Scientist: The target is a DUF2285 domain-containing protein from Brucella, with this sequence: MNTVPAFEESPPFVDAITSYDLQHRITYLRLLDAQDDGADWREAVKIILGLDAASDPDFAKRVHDNHLARAEWMTKIGWRYLLEGRYAH

The starting binder is a nanobody: QVQLQESGGGLVQAGGSLRLSCAASGTITGIIASGWYRQAPGKEREFVATIDSRGSTDYADSVKGRFTISRDNAKNTVYLQMNSLKPEDTAVYYCAVLTMYPSIKAYWGQGTQVTVSS

Where do they meet?

Colleague: The site is mostly helical. One stretch of the target presents L22, R25, Y28, L29, D33 and D36, and another presents M74, T75, K76, W79, R80, L82 and L83. The binder uses its three CDR loops and part of its framework. Numbering is sequential along each chain, with no antibody scheme. All structures and binding effects here are inferred by computation, not observed.

Scientist: Take R54G with P102A. The binder's R54, in CDR2, forms salt bridges with target D36 and E72 and a hydrogen bond to Q35. P102, in CDR3, has a backbone hydrogen bond to target R25. Does the pair hurt binding?

Colleague: No, it is predicted to help, and this variant becomes the current lead. G54 only grazes target D36, but binder S53 now hydrogen-bonds to it. A102 keeps the backbone bond to R25, and binder Y101 adds its own. Removing the long arginine may let CDR2 settle better, though the two substitutions aren't separated here.

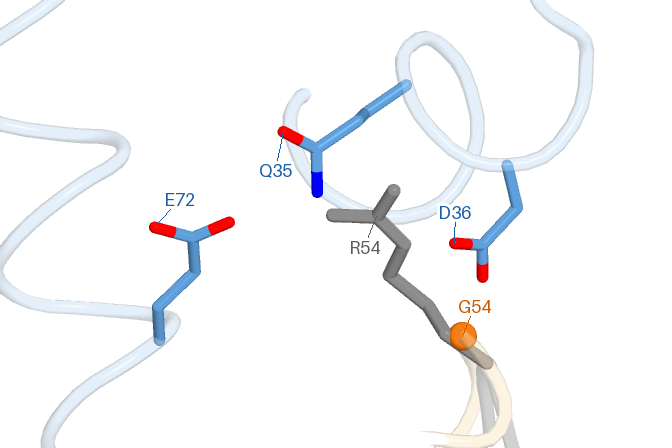
R54G is shown with the old side chain gray, the new residue orange, and target Q35, D36 and E72 blue. The close-ups each come from a single predicted structure, whose polar contacts are dashed; the text counts only contacts that most of the models share.

Scientist: In CDR2, D52 forms a salt bridge with target K76, which S56 only brushes. Is the D52E, S56G variant a stronger binder?

Colleague: No, it is predicted to bind about as well, so the lead stays. E52 keeps the bridge and rests against target T75 and K76, while G56 makes no lasting contact. The flexible lysine can probably reach either acid.

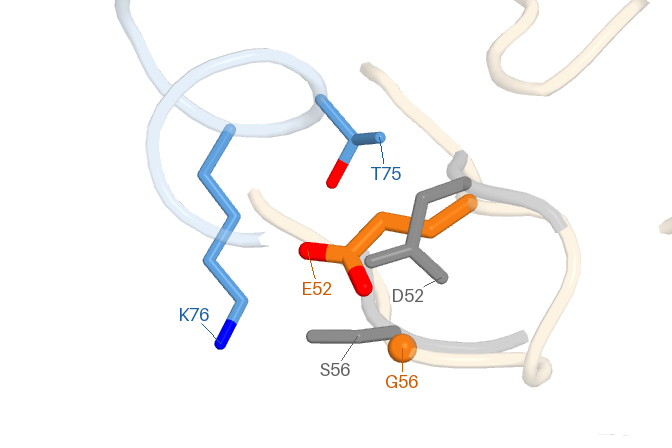
D52E and S56G are shown with target T75 and K76.

Scientist: A33, in CDR1, lies against target T75 and W79. Is A33M a neutral change?

Colleague: Yes, it is computed to be neutral, and isn't kept. Methionine touches the same residues. Contacts appear elsewhere with target D36 and L82, but the salt bridges to K76 and R80 go, so gains and losses may cancel.

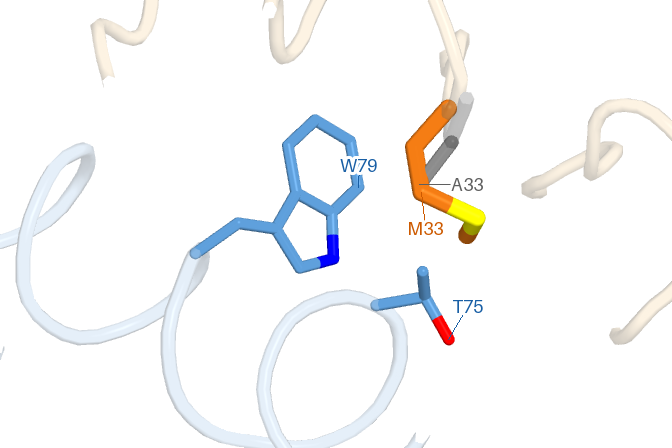
A33M is shown with target T75 and W79.

Scientist: S53 hydrogen-bonds to target D36, and A106, in CDR3, sits against target L83. Would you expect S53L with A106Y to help engagement?

Colleague: No, I'd expect the pair to hinder it, and the lead stands. L53 trades the hydrogen bond for contact with target L32. Y106 reaches target L83 and R86, while binder A96 loses L83. Either the missing bond or crowding by tyrosine could be responsible.

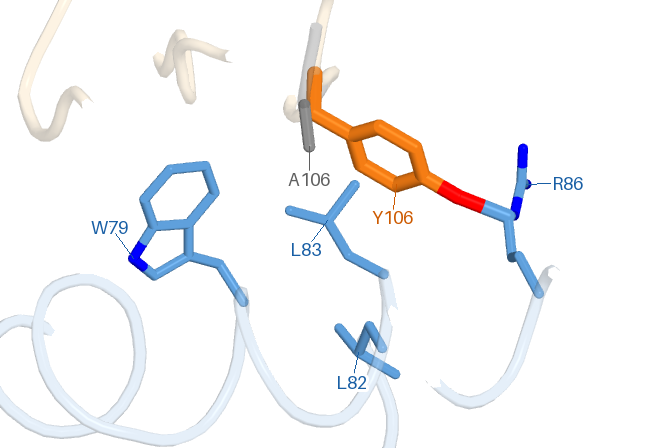
A106Y is shown with target W79, L82, L83 and R86.

Scientist: L98, in CDR3, contacts target M74 and W79. After L98F, does binding go down?

Colleague: No, predicted binding goes up, and F98 joins the current lead. The ring keeps those contacts and extends to target T75 and L82. Binder M100 also shifts, touching target L29 and exchanging its packing against R25 for a backbone hydrogen bond. Phenylalanine probably fills this largely hydrophobic patch more completely than leucine.

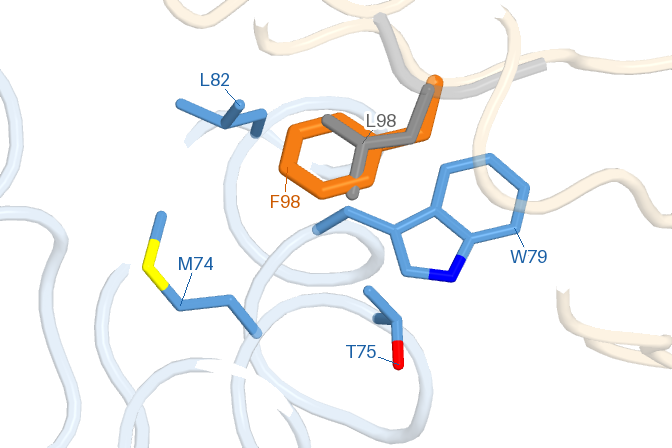
L98F is shown with target M74, T75, W79 and L82.

Scientist: T50, in CDR2, rests on target W79 and hydrogen-bonds to R80. Is complex formation favoured or disfavoured by T50R?

Colleague: Strongly disfavoured in the prediction, so threonine stays. R50 still touches W79, but brings its positive charge close to target K76. Binder D58 loses its salt bridge to R80, and binder A33 and A96 lose contact with target T75 and W79, respectively. Repulsion and bulk probably both contribute.

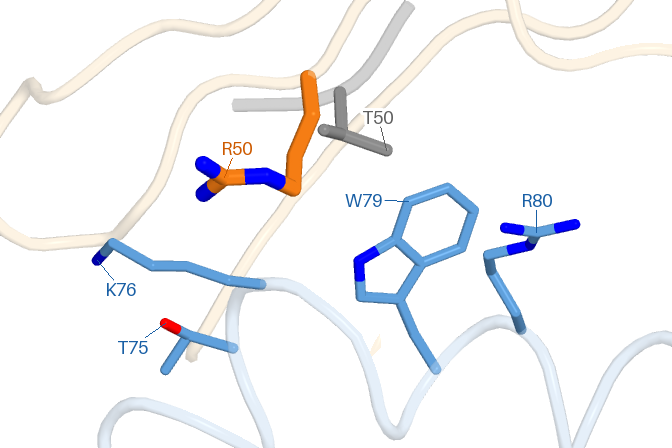
T50R is shown with target T75, K76, W79 and R80.

Scientist: T50A shortens that same threonine beside target W79 and R80. Does it hurt binding?

Colleague: No, modelled binding is essentially unchanged, and the lead keeps T50. Alanine hardly reaches W79 and has no hydroxyl to offer R80, which suggests that threonine's hydrogen bond is dispensable.

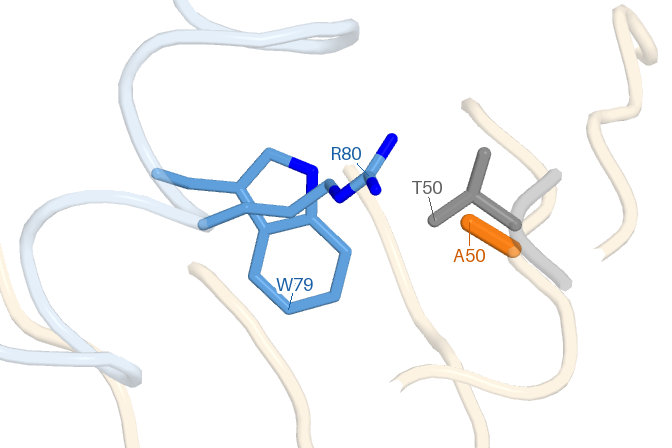
T50A is shown with target W79 and R80.

Scientist: T50M replaces that threonine again, together with Y107S in CDR3, where the tyrosine only skims target L83. Is this variant a stronger binder?

Colleague: No, it is predicted to be far weaker, and is set aside. M50 lies against target W79, and S107 remains peripheral. Binder A33 and A96 again lose T75 and W79, and M100 loses its bond to target R25. The resemblance to T50R suggests that a long side chain disturbs the fit even without charge, although Y107S may contribute.

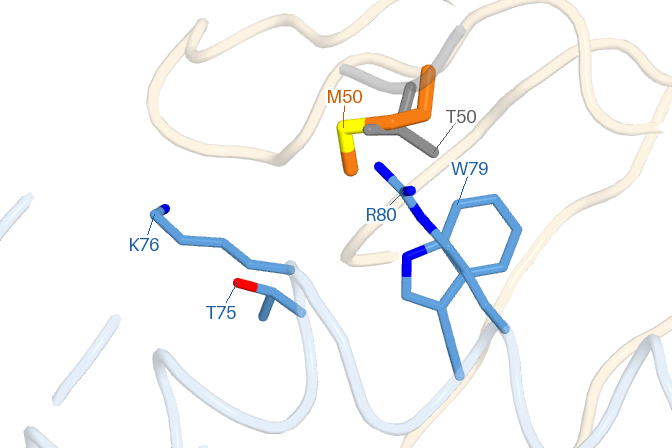
T50M is shown with target T75, K76, W79 and R80.

Scientist: S34, in CDR1, scarcely meets target W79, and S103, in CDR3, brushes target L22 and R25. Is S34K with S103M neutral?

Colleague: No, it is computed to be highly detrimental, and neither is kept. The binder can't be placed reliably on the target, so there are no contacts to explain the result. One of these serines may occupy a space too small for a long replacement.

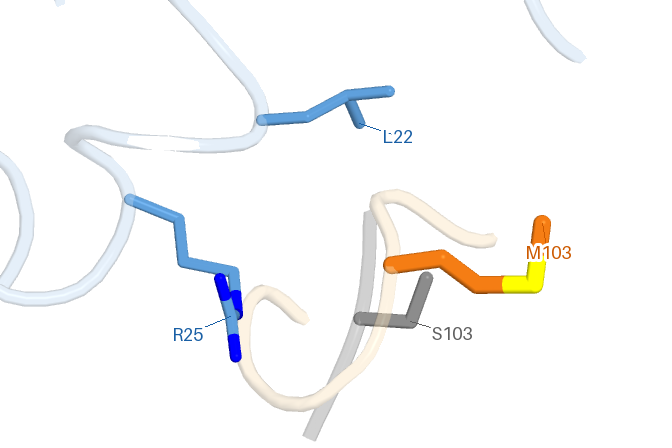
S103M is shown with target L22 and R25.

Scientist: In CDR3, V97 grazes target W79, while Y101 touches target L29 and makes a backbone hydrogen bond to R25. Would you expect V97A with Y101D to help?

Colleague: No, predicted engagement is about the same, and the lead is unchanged. A97 stays marginal, and D101 loses L29 but keeps the backbone bond. Binder M100 switches from bonding with R25 to packing against it. The tyrosine ring appears not to be essential.

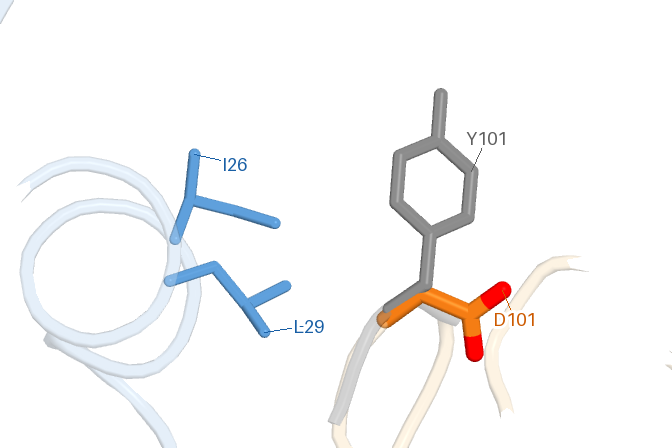
Y101D is shown with target I26 and L29.

Scientist: Back to T50, against target W79 and R80, and V97, at the edge of W79. Does binding fall after T50D with V97I?

Colleague: Yes, it is predicted to fall, so both are dropped. D50 forms a salt bridge with R80 but no longer rests on W79, and I97 remains marginal. Binder A33 loses target T75, and M100 its bond to target R25. A charge beside the tryptophan may cost more than the bridge returns, though V97I can't be excluded.

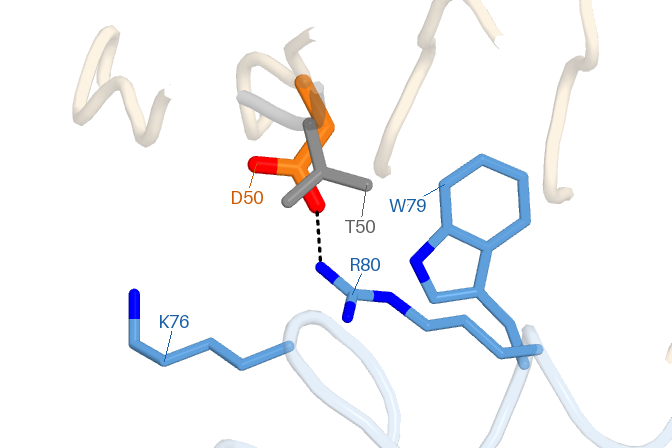
T50D is shown with target K76, W79 and R80.

Scientist: Binder D52 pairs with target K76, and A102 has the backbone bond to target R25. Is complex formation favoured or disfavoured by D52N with A102P?

Colleague: Favoured, by the computation, and this becomes the current lead. N52 gives up the salt bridge to nestle against target T75 and hydrogen-bond to it. The restored proline keeps its backbone bond to R25, although binder M100 and Y101 lose theirs. The neutral amide may suit T75, or proline may steady CDR3, or both.

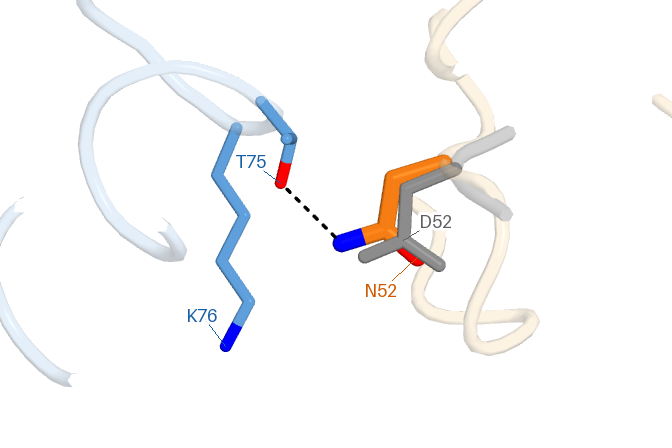
D52N is shown with target T75 and K76.

Scientist: Binder A33 contacts target T75 and W79, and M100 lies among target Y28, L29 and M74. Does A33M with M100Y hurt binding?

Colleague: Yes, it is predicted to hurt badly, and the lead stays. No reliable arrangement of the complex emerges to show why. A33M alone is neutral in an earlier lead, which casts suspicion on the rigid tyrosine, but methionine might also fit differently now that F98 shares its target patch.

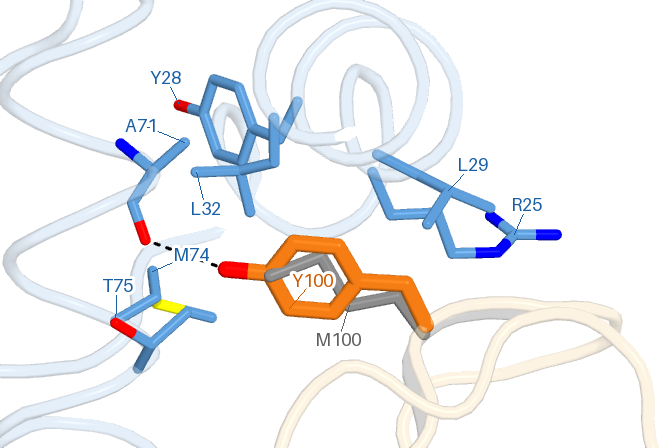
M100Y is shown with target residues including Y28, L29 and M74.

Scientist: The binder's I32, in CDR1, sits against target L29 and T75, while S103 hardly touches target R25. Is the I32N, S103T variant stronger?

Colleague: No, its predicted binding is similar, and it isn't carried forward. N32 largely lets go of L29 and T75, and T103 stays at the fringe. The isoleucine's packing seems to contribute little.

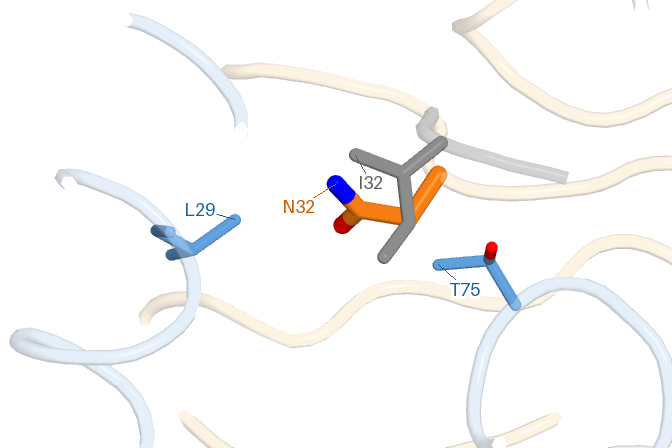
I32N is shown with target L29 and T75.

Scientist: Binder G54 has only a glancing contact with target D36. Is G54R, restoring the starting residue, neutral?

Colleague: No, it is strongly detrimental in the model, so glycine stays. Arginine regains the D36 salt bridge, and binder Y37 picks up target W79 and E84. However, binder I32 shifts from target L29 to M74, and binder A33 and A96 lose T75 and W79. An attractive charge pair seems to come at the expense of the central fit.

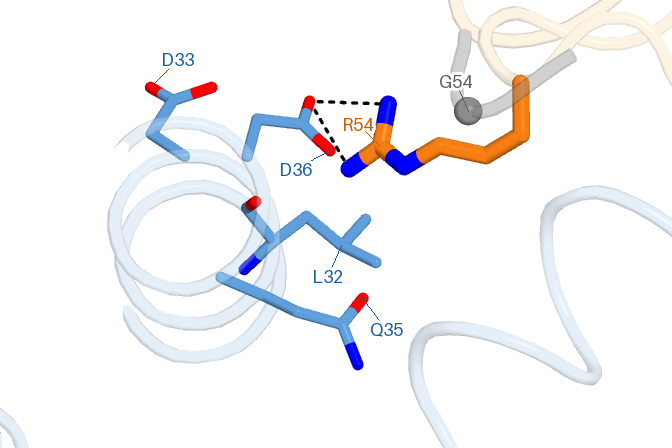
G54R is shown with target L32, D33, Q35 and D36.

Scientist: Binder S56 skims target K76, and F98 contacts target M74, T75, W79 and L82. Would you expect S56D with F98V to help?

Colleague: No, the pair is expected to hinder engagement, and the lead holds. D56 gains no salt bridge. V98 touches target W79, L82 and L83 but misses M74 and T75. Binder A33 also loses T75, and N52's hydrogen bond moves to that residue's backbone. Valine probably underfills the patch, consistent with L98F, though S56D isn't assessed alone.

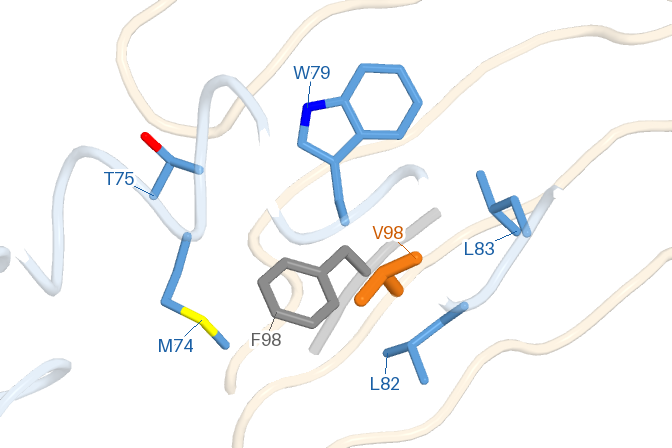
F98V is shown with target M74, T75, W79, L82 and L83.

Scientist: Binder I32 touches target L29 and T75, and I104, in CDR3, sits among target I17, L22, R25 and M74. After I32R with I104V, does binding go down?

Colleague: No, computed binding rises, making this the current lead. R32 keeps L29 and forms a salt bridge with target D33. V104 retains the isoleucine's partners, while binder M100 loses L29. The new charge pair is a plausible reason, but a better fit of valine could also matter.

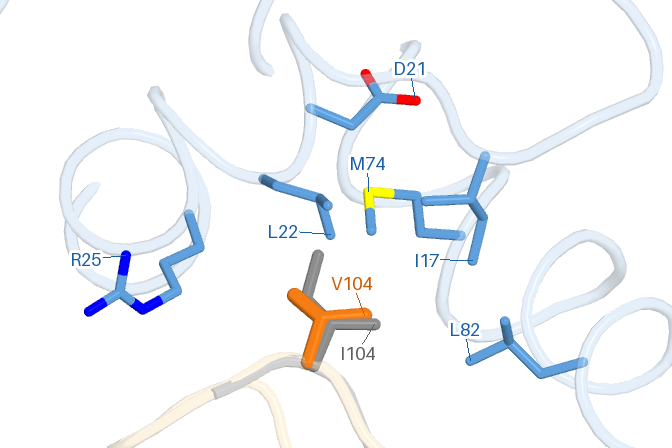
I104V is shown with target residues including I17, L22, R25 and M74.

Scientist: Binder G54 grazes target D36, and A96, in CDR3, lies against target W79 and L83. Is complex formation favoured or disfavoured by G54N with A96Q?

Colleague: Heavily disfavoured in the prediction, and neither is kept. The binder's placement is too uncertain for contacts to explain it. Glutamine may be too large and polar for that hydrophobic spot, or CDR2 may need its glycine.

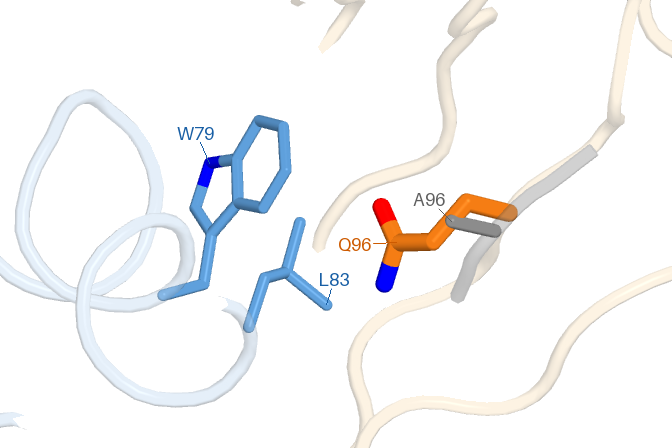
A96Q is shown with target W79 and L83.

Scientist: Which design comes out best overall?

Colleague: The one carrying I32R, D52N, R54G, L98F and I104V, with position 102 back at proline. It is predicted to bind far better than the start, and its interface is modelled with confidence.

Its sequence is: QVQLQESGGGLVQAGGSLRLSCAASGTITGIRASGWYRQAPGKEREFVATINSGGSTDYADSVKGRFTISRDNAKNTVYLQMNSLKPEDTAVYYCAVFTMYPSVKAYWGQGTQVTVSS

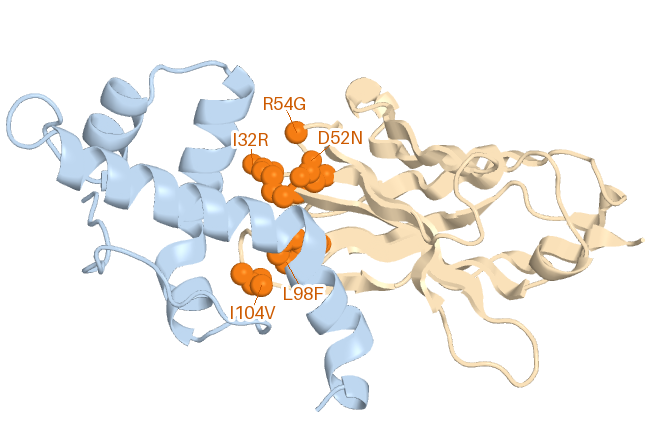
The whole final complex is shown with the target pale blue, the binder pale orange, and side chains that differ from the start as orange spheres.

Scientist: So what does this target want from a binder?

Colleague: The predictions favour close packing over target M74, T75, W79, L82 and L83. An aromatic F98 is the best-supported gain, with small A33 and A96 lying against the same patch. Binder A106 and framework Y37 and W108 cover L83, while hydrophobic M100 and V104 extend the interface towards target Y28, I17 and L22.

Around that core, the favoured design pairs binder R32 with target D33, N52 with target T75, D58 with target R80, and the P102 backbone with target R25. R32 and N52 each arrive with another substitution, so their individual value is uncertain. The predictions also favour a small, uncharged residue at binder position 50 and glycine at 54.

They argue against arginine at either position and, less cleanly because the substitutions are paired, against methionine or aspartate at 50, valine at 98, and added bulk at 34, 96, 100 or 106. A new salt bridge is no assurance of better predicted binding when the packing on target T75 and W79 loosens with it.